# Mutations at a nanobody's interface with PYRAB16980

A glutamate sits in the middle of a helical face of the UPF0147 protein PYRAB16980, a negative charge among largely nonpolar neighbours. This face is the target of the nanobody examined here. Every structure and outcome below is a computer prediction, and no binding has been measured.

Target sequence: MSDVEERINQIIQVLREQVVQDTAVPRNIRRAAEQAIEALMNKEKEPAVRAADAIAILEEISEDPNMPLHTRTIIWEVLGALEQIK

Starting binder: QVQLQESGGGLVQPGGSLRLSCAASGFTLETYTMSWVRQAPGEGREWVSSIGSILDFTYYADSVKGRFTIARDNVKNTLYLLMDSLKSDDTAVYYCARTGLGRRRGDPDYWGQGTQVTVSS

Backbone model:
Amino acid sequence: MSDVEERINQIIQVLREQVVQDTAVPRNIRRAAEQAIEALMNKEKEPAVRAADAIAILEEISEDPNMPLHTRTIIWEVLGALEQIK
Amino acid sequence: QVQLQESGGGLVQPGGSLRLSCAASGFTLETYTMSWVRQAPGEGREWVSSIGSILDFTYYADSVKGRFTIARDNVKNTLYLLMDSLKSDDTAVYYCARTGLGRRRGDPDYWGQGTQVTVSS
């Protein structure tokens, strides 16, 4: 498995376990995380395109005032990691 | 109280190596995204490298990729920058920086005082 795919899989795992499955997180944010995961899993596209699609989804909710602090920290670290996938 | 104290800088010849240290106190280093940032004479600050808290990924500026390694020692609560194949363009004051929770990596909330690295032939 390539280093890029391994990084994508780790990002997916964090989004699933720490955002999607966290019921304290508002539904719109959990749904955005689910959509980002789906974009990242689309192996019919190149990794850079998958990352760009996920970035677009997560940026729409990245400044939501209802996002808990711990969730905002996760989302910003995920966005930073995705920006490095070319 | 949060403190970051850099050390390990010095004068080195081109092609040489240095290890910078950043001792953290007042917080648990592994909980935060940590970065090295440098400032050459007459230049703005340039991001060098970061290590994430959640994903534990390492990130490097293109100018240092393959030559520098960021690492942290959670027992000693210390961040490191291992610098190999040093060039004159690496001459700068190197700062350790912490990114607060819920903030973007490029938005540190605490800085050290810096350590000077000078690469001269």
């Amino acid at each position: 498995m390539s280093d890029v795919e391994e990084r994508i899989n780790q990002i997916i795992q964090v989004l699933r376990e720490q955002v999607v499955q966290d019921t304290a997180v508002p539904r719109n944010i959990r749904r955005a995380a689910e959509q980002a995961i789906e974009a990242l899993m689309n192996k019919e596209k190149e990794p850079a395109v998958r990352a760009a699609d996920a970035i677009a989804i997560l940026e729409e909710i990245s400044e939501d005032p209802n996002m808990p602090l711990h969730t905002r920290t996760i989302i910003w670290e995920v966005l930073g990691a995705l920006e490095q996938i070319k | 109280q949060v403190q970051l104290q850099e050390s390990g800088g010095g004068l080195v010849q081109p092609g040489g190596s240095l290890r910078l240290s950043c001792a953290a106190s007042g917080f648990t280093l592994e909980t935060y995204t940590m970065s090295w940032v440098r400032q050459a004479p007459g230049e703005g600050r340039e991001w060098v490298s970061s290590i994430g808290s959640i994903l534990d990924f390492t990130y490097y500026a293109d100018s240092v990729k393959g030559r520098f390694t960021i690492a942290r020692d959670n027992v000693k609560n210390t961040l490191y920058l291992l610098m190999d194949s040093l060039k004159s363009d690496d001459t700068a004051v190197y700062y350790c920086a912490r990114t607060g929770l819920g903030r973007r990596r490029g938005d540190p909330d605490y800085w050290g005082q810096g350590t000077q690295v000078t690469v001269s032939s």

Residues are numbered sequentially along each chain, not by an antibody convention. The binder's second loop, CDR2, covers that glutamate, the target's Glu77, while CDR3 lies against target residues from Leu69 to Trp76. Each mutant is built on the best design so far, called the template. Mutated residues always belong to the binder, and the partners they touch belong to the target.

Mutant 1. Tyrosine in place of Ile54 comes with methionine in place of Leu55. Both original residues touch Val14 and Glu77, with Ile54 also reaching Thr73 and Ile74, and Leu55 reaching Ile11 and Val78. The pair is predicted to render the binder less potent. No reliable bound arrangement emerges, perhaps because the longer side chains fit this patch poorly.

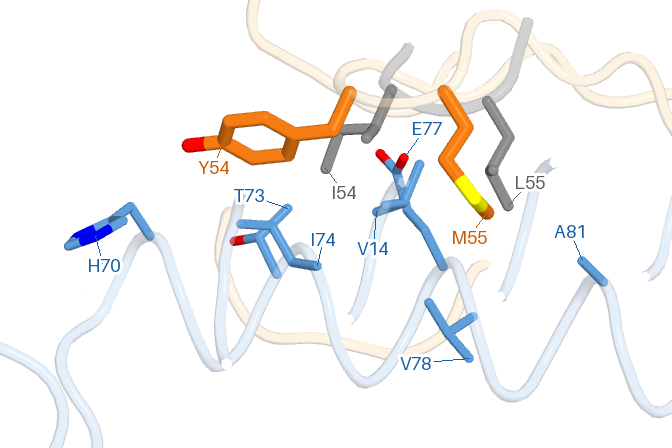
Tyrosine and methionine (orange) in place of Ile54 and Leu55 (gray), with target residues including Val14, Ile74 and Glu77 (blue). Each close-up shows one of several predicted models, with close polar atoms joined by dashes; only those that persist from model to model count as bonds in the text.

Mutant 2. With arginine in place of Tyr59, which rests on Ala81 and Gln84, the mutant is expected to fall far short of the template. Its position on the target is uncertain. A flexible, charged chain is plausibly a poor substitute for the ring's flat packing surface.

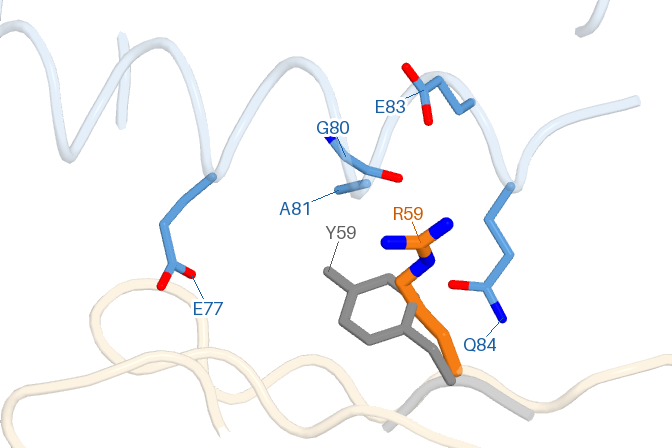
Arginine in place of Tyr59, near the target's Ala81 and Gln84.

Mutant 3. Glutamine goes in place of Leu55, which contacts Ile11, Val14, Glu77 and Val78. The modelled interface binds worse, and its geometry is unresolved. This mostly hydrophobic spot probably offers an amide little compensation for the water it must shed.

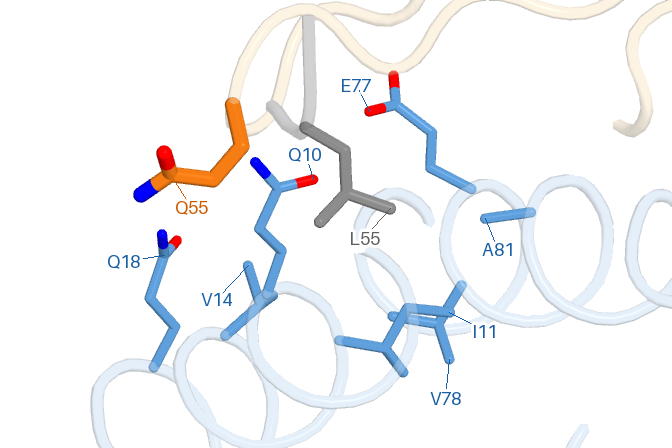
Glutamine in place of Leu55, among the target's Ile11, Val14 and Val78.

Mutant 4. Serine stands in place of Thr33, which grazes Glu77, and isoleucine in place of Arg105, which skims Gly80 and Gln84. Together they seem highly favorable to predicted binding, and this mutant becomes the template. Ser33 hydrogen-bonds to Glu77, and Ile105 leans against it. Either contact could account for the gain.

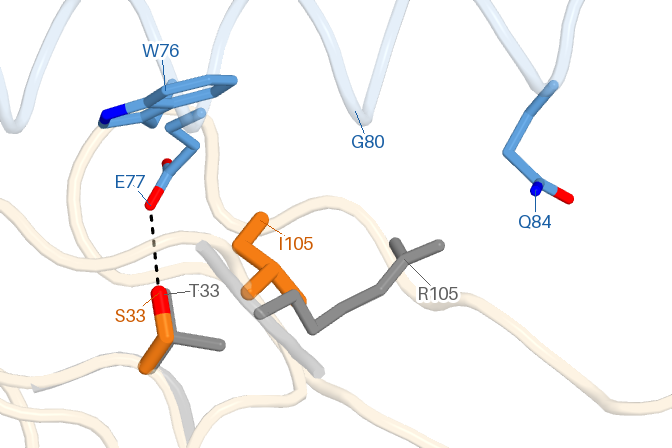
Serine in place of Thr33 and isoleucine in place of Arg105, with the target's Trp76, Glu77, Gly80 and Gln84.

Mutant 5. Aspartate in place of Gly52, which only brushes Glu77, accompanies glycine in place of Leu101, which lies on Leu69. The prediction leaves the binder holding less tightly. Asp52 presses a negative charge against Glu77, Gly101 has no lasting contact, and the binder's Ile54, Leu55 and Ile105 each lose some packing. Repulsion and lost nonpolar contact may both contribute.

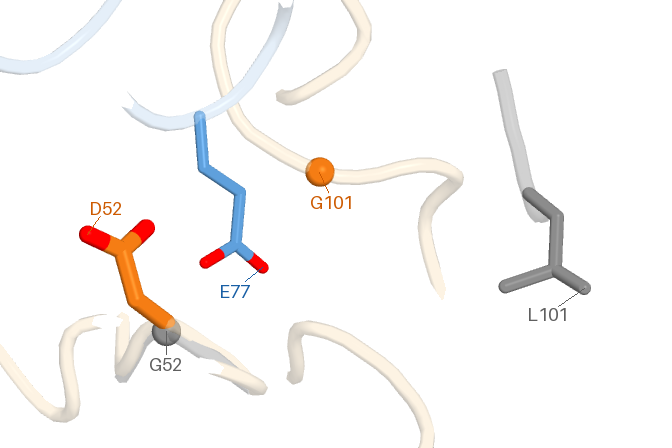
Aspartate in place of Gly52 and glycine in place of Leu101, with the target's Glu77 and the old binder overlaid on the new pose.

Mutant 6. Leucine in place of Ile54 and valine in place of Leu55 alter the pair covering Val14, Ile74 and Val78. They render predicted binding about as strong as before, so the template stays. Their packing narrows to Ile74 and Val14 respectively, while the binder's Tyr59 and Tyr60 gain hydrogen bonds to the Glu77 backbone and Gln84. Those bonds may offset the loss.

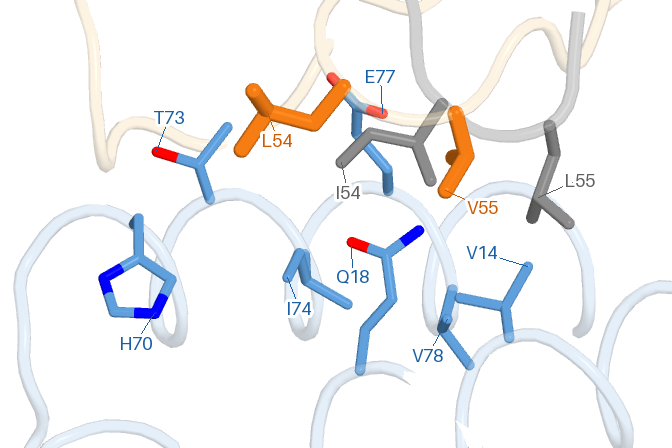
Leucine in place of Ile54 and valine in place of Leu55, beside the target's Val14, Ile74 and Glu77.

Mutant 7. Given lysine in place of Asp56, at the fringe of Glu77, and methionine in place of Arg104, which lies on Trp76, the mutant is expected to roughly equal the template. Lys56 scarcely reaches Glu77, and Met104 only grazes Gly80. The binder's Ser33 loses its bond to Glu77, but its Thr58 backbone gains one to Arg7, possibly in compensation. Neither mutation is kept.

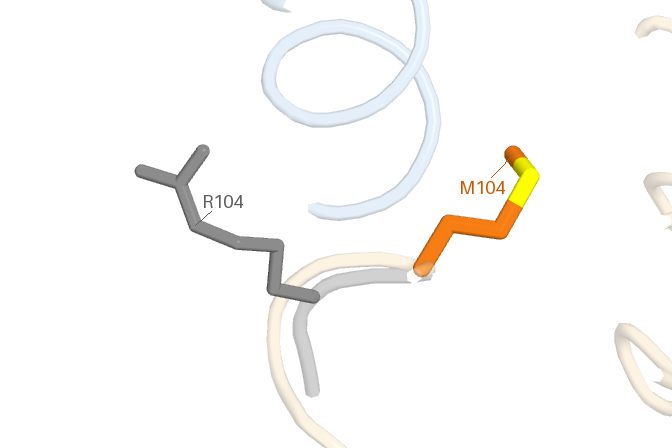
Methionine in place of Arg104, with the old binder overlaid on the new pose and no target residue near enough to draw.

Mutant 8. Tyrosine goes in place of Ser33, a hydrogen-bond partner of Glu77, and aspartate in place of Phe57, which covers Arg7, Gln10, Ile11 and Ala81. The computed interface binds far worse. Tyr33 rests against Glu77 without the bond, and Asp57 forms a salt bridge with Arg7. That ion pair apparently cannot repay the combined loss of hydrogen bonding and aromatic packing.

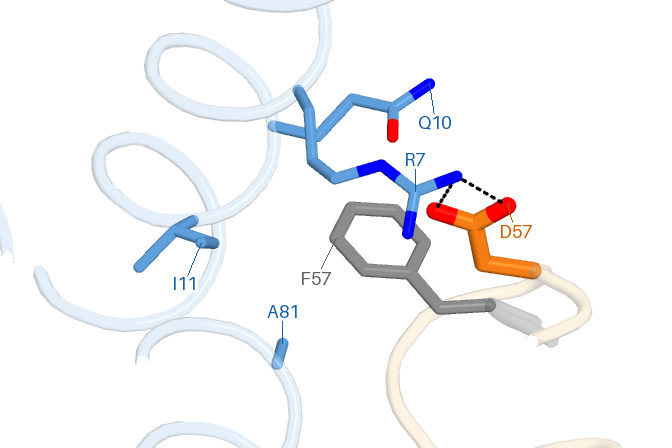
Aspartate in place of Phe57, with the target's Arg7, Gln10, Ile11 and Ala81.

Mutant 9. Histidine in place of Ser33 and leucine in place of Arg104 change partners of Glu77 and Trp76, respectively. The combination appears unfavorable to predicted binding. His33 still bonds to Glu77, but Leu104 meets Gly80 instead of Trp76, and the binder's Gly102 loses its backbone bond to Thr73. A shift in CDR3 may be responsible.

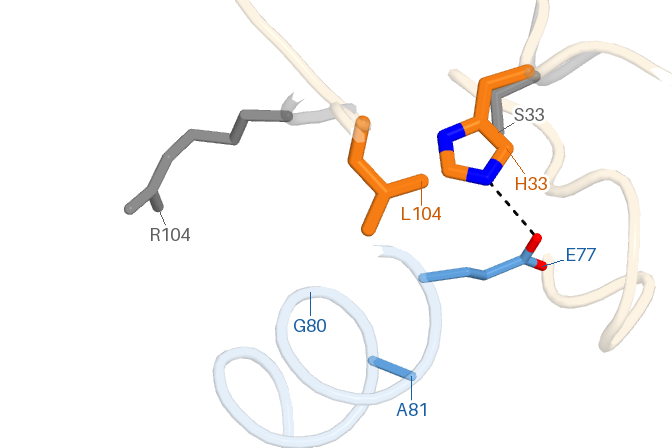
Histidine in place of Ser33 and leucine in place of Arg104, near the target's Glu77, Gly80 and Ala81, with the old binder overlaid on the new pose.

Mutant 10. Serines go in place of Glu30, which has no stable partner, and Gly52, which just reaches Glu77. They leave the modelled binder holding more tightly, and both enter the template. Ser52 packs against Glu77 and hydrogen-bonds to it, while Ser30 remains unengaged. The new bond is a plausible cause, although neither mutation is tested alone.

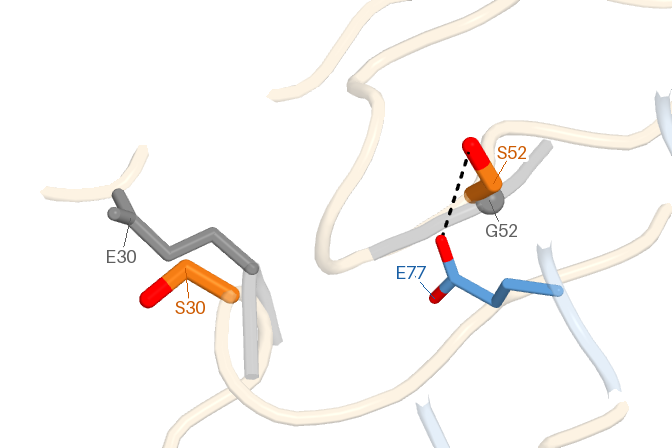
Serines in place of Glu30 and Gly52, with the target's Glu77.

Mutant 11. Arginine in place of Ser52, which bonds to Glu77, joins aspartate in place of Phe57, the ring over Ile11 and Ala81. They are predicted to render the binder far less potent, and no dependable complex forms. Both mutants carrying Asp57 fare badly, which casts suspicion on losing the ring without clearing the arginine.

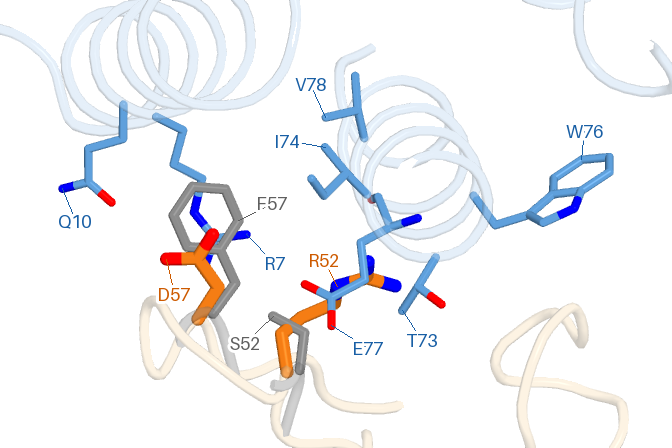
Arginine in place of Ser52 and aspartate in place of Phe57, overlaid on the earlier pose near the target's Arg7, Gln10 and Glu77.

Mutant 12. Given valine in place of Arg104, the partner of Trp76, the mutant is expected to fall short of the template. Val104 merely brushes Glu77, and the binder's Ser33, Ile54 and Leu101 each lose a contact. A long, unbranched chain may matter more here than charge, since the methionine mutant holds level while the leucine mutant slips, though each carries a second mutation.

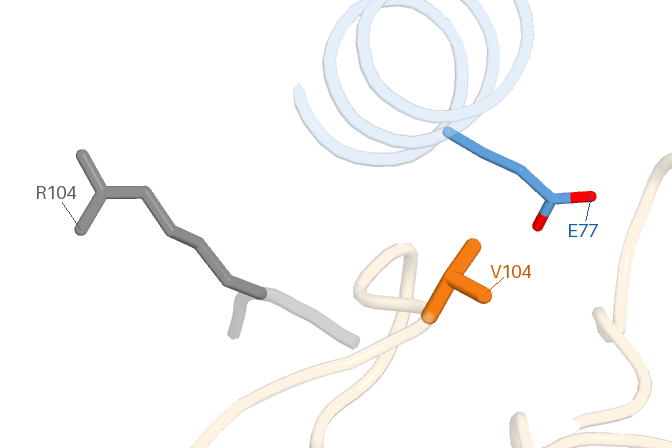
Valine in place of Arg104, near the target's Glu77, with the old binder overlaid on the new pose.

Mutant 13. Tyrosine goes in place of Ser52, whose contacts are confined to Glu77. The predicted interface binds better, and the mutation is carried forward. Tyr52 gives up the hydrogen bond but spreads across Glu77, Gly80 and Ala81, while the binder's Leu55 regains Val78 and its Tyr59 bonds to Arg7. The target's small glycine and alanine probably leave a shelf that suits a flat ring.

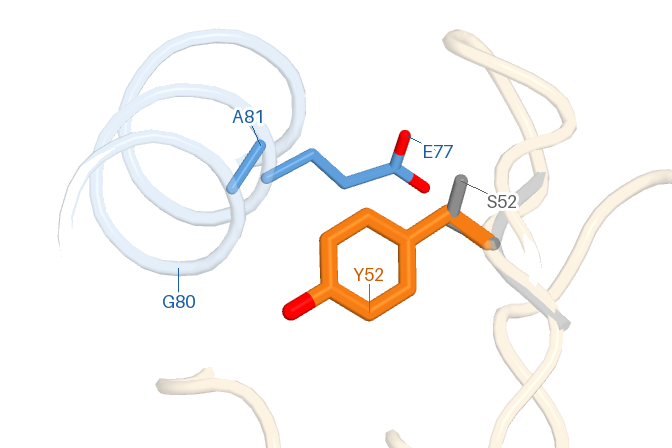
Tyrosine in place of Ser52, with the target's Glu77, Gly80 and Ala81.

Mutant 14. Histidine stands in place of Ser53, which bonds to Glu77 through both backbone and side chain, and glutamate in place of Gly102, whose backbone bonds to Thr73 and Trp76. The pair seems strongly unfavorable to computed binding. His53 keeps only the backbone bond, and Glu102 touches Leu69 but loses Thr73. The missing bonds may outweigh gains elsewhere, including a salt bridge from the binder's Arg104 to Glu83.

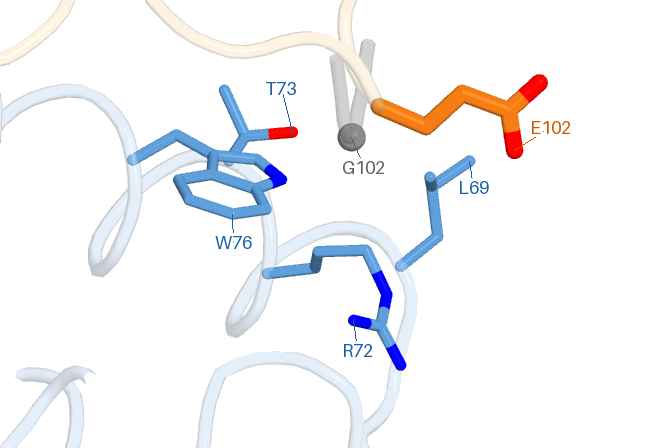
Glutamate in place of Gly102, among the target's Leu69, Arg72, Thr73 and Trp76.

Mutant 15. Leucine in place of Tyr52, which spans Glu77, Gly80 and Ala81, comes with glutamate in place of Leu101, the partner of Leu69. The prediction leaves the binder holding far less tightly. Leu52 reaches only Glu77, and Glu101 sets a charge against nonpolar Leu69. Both are plausible costs.

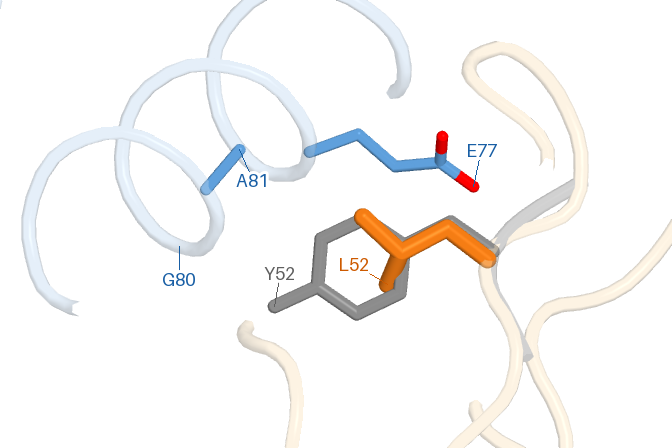
Leucine in place of Tyr52, with the target's Glu77, Gly80 and Ala81.

Mutant 16. Aspartate goes in place of Tyr52, on the shelf beside Glu77, and leucine in place of Ile54, which touches Val14, Thr73, Ile74 and Glu77. They render the modelled binder much less potent. Asp52 brings like charges together, and the binder's Leu55 loses Ile11 and Glu77. Leu54 keeps most contacts and is tolerated in mutant 6, so aspartate is the likelier cause.

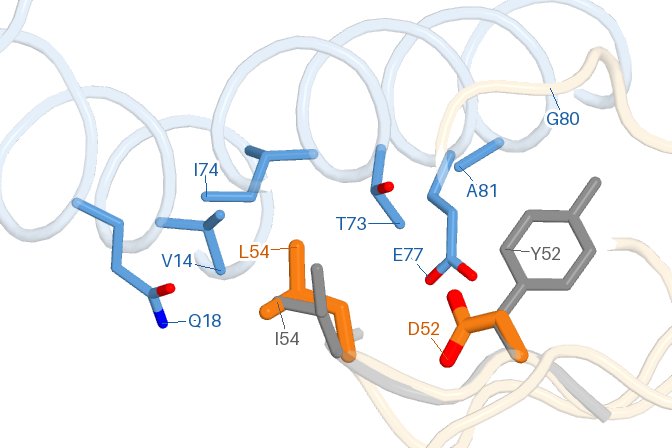
Aspartate in place of Tyr52 and leucine in place of Ile54, near the target's Val14, Ile74, Glu77 and Ala81.

The best design overall is mutant 13, predicted to bind far better than the start, with a confidently modelled interface. It carries Ser30, Ser33, Tyr52 and Ile105.

Final binder: QVQLQESGGGLVQPGGSLRLSCAASGFTLSTYSMSWVRQAPGEGREWVSSIYSILDFTYYADSVKGRFTIARDNVKNTLYLLMDSLKSDDTAVYYCARTGLGRRIGDPDYWGQGTQVTVSS

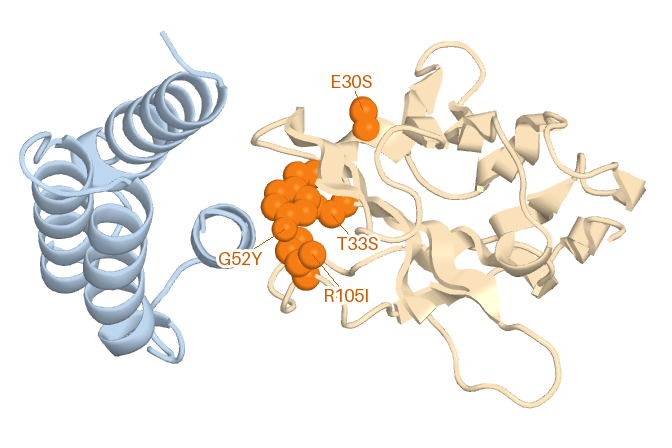
The final complex, with the target pale blue, the binder pale orange and side chains that differ from the start as orange spheres.

The predictions favor a binder that surrounds the target's Glu77 with uncharged partners: small hydroxyls at binder positions 33 and 53, backbone hydrogen bonds from 53 to 55, and isoleucine at 105. They favor aromatic rings at 52, 57 and 59, around the target's Ala81, and branched hydrophobic side chains at 54 and 55, against its Val14. In CDR3, they favor leucine at 101, glycine at 102 and a long side chain such as arginine at 104.

Single mutations argue against glutamine at binder position 55, arginine at 59 and valine at 104. Paired mutations, with less certainty, argue against bulk at 33 or 53 and against acidic side chains facing the target's Glu77 or its nonpolar patches.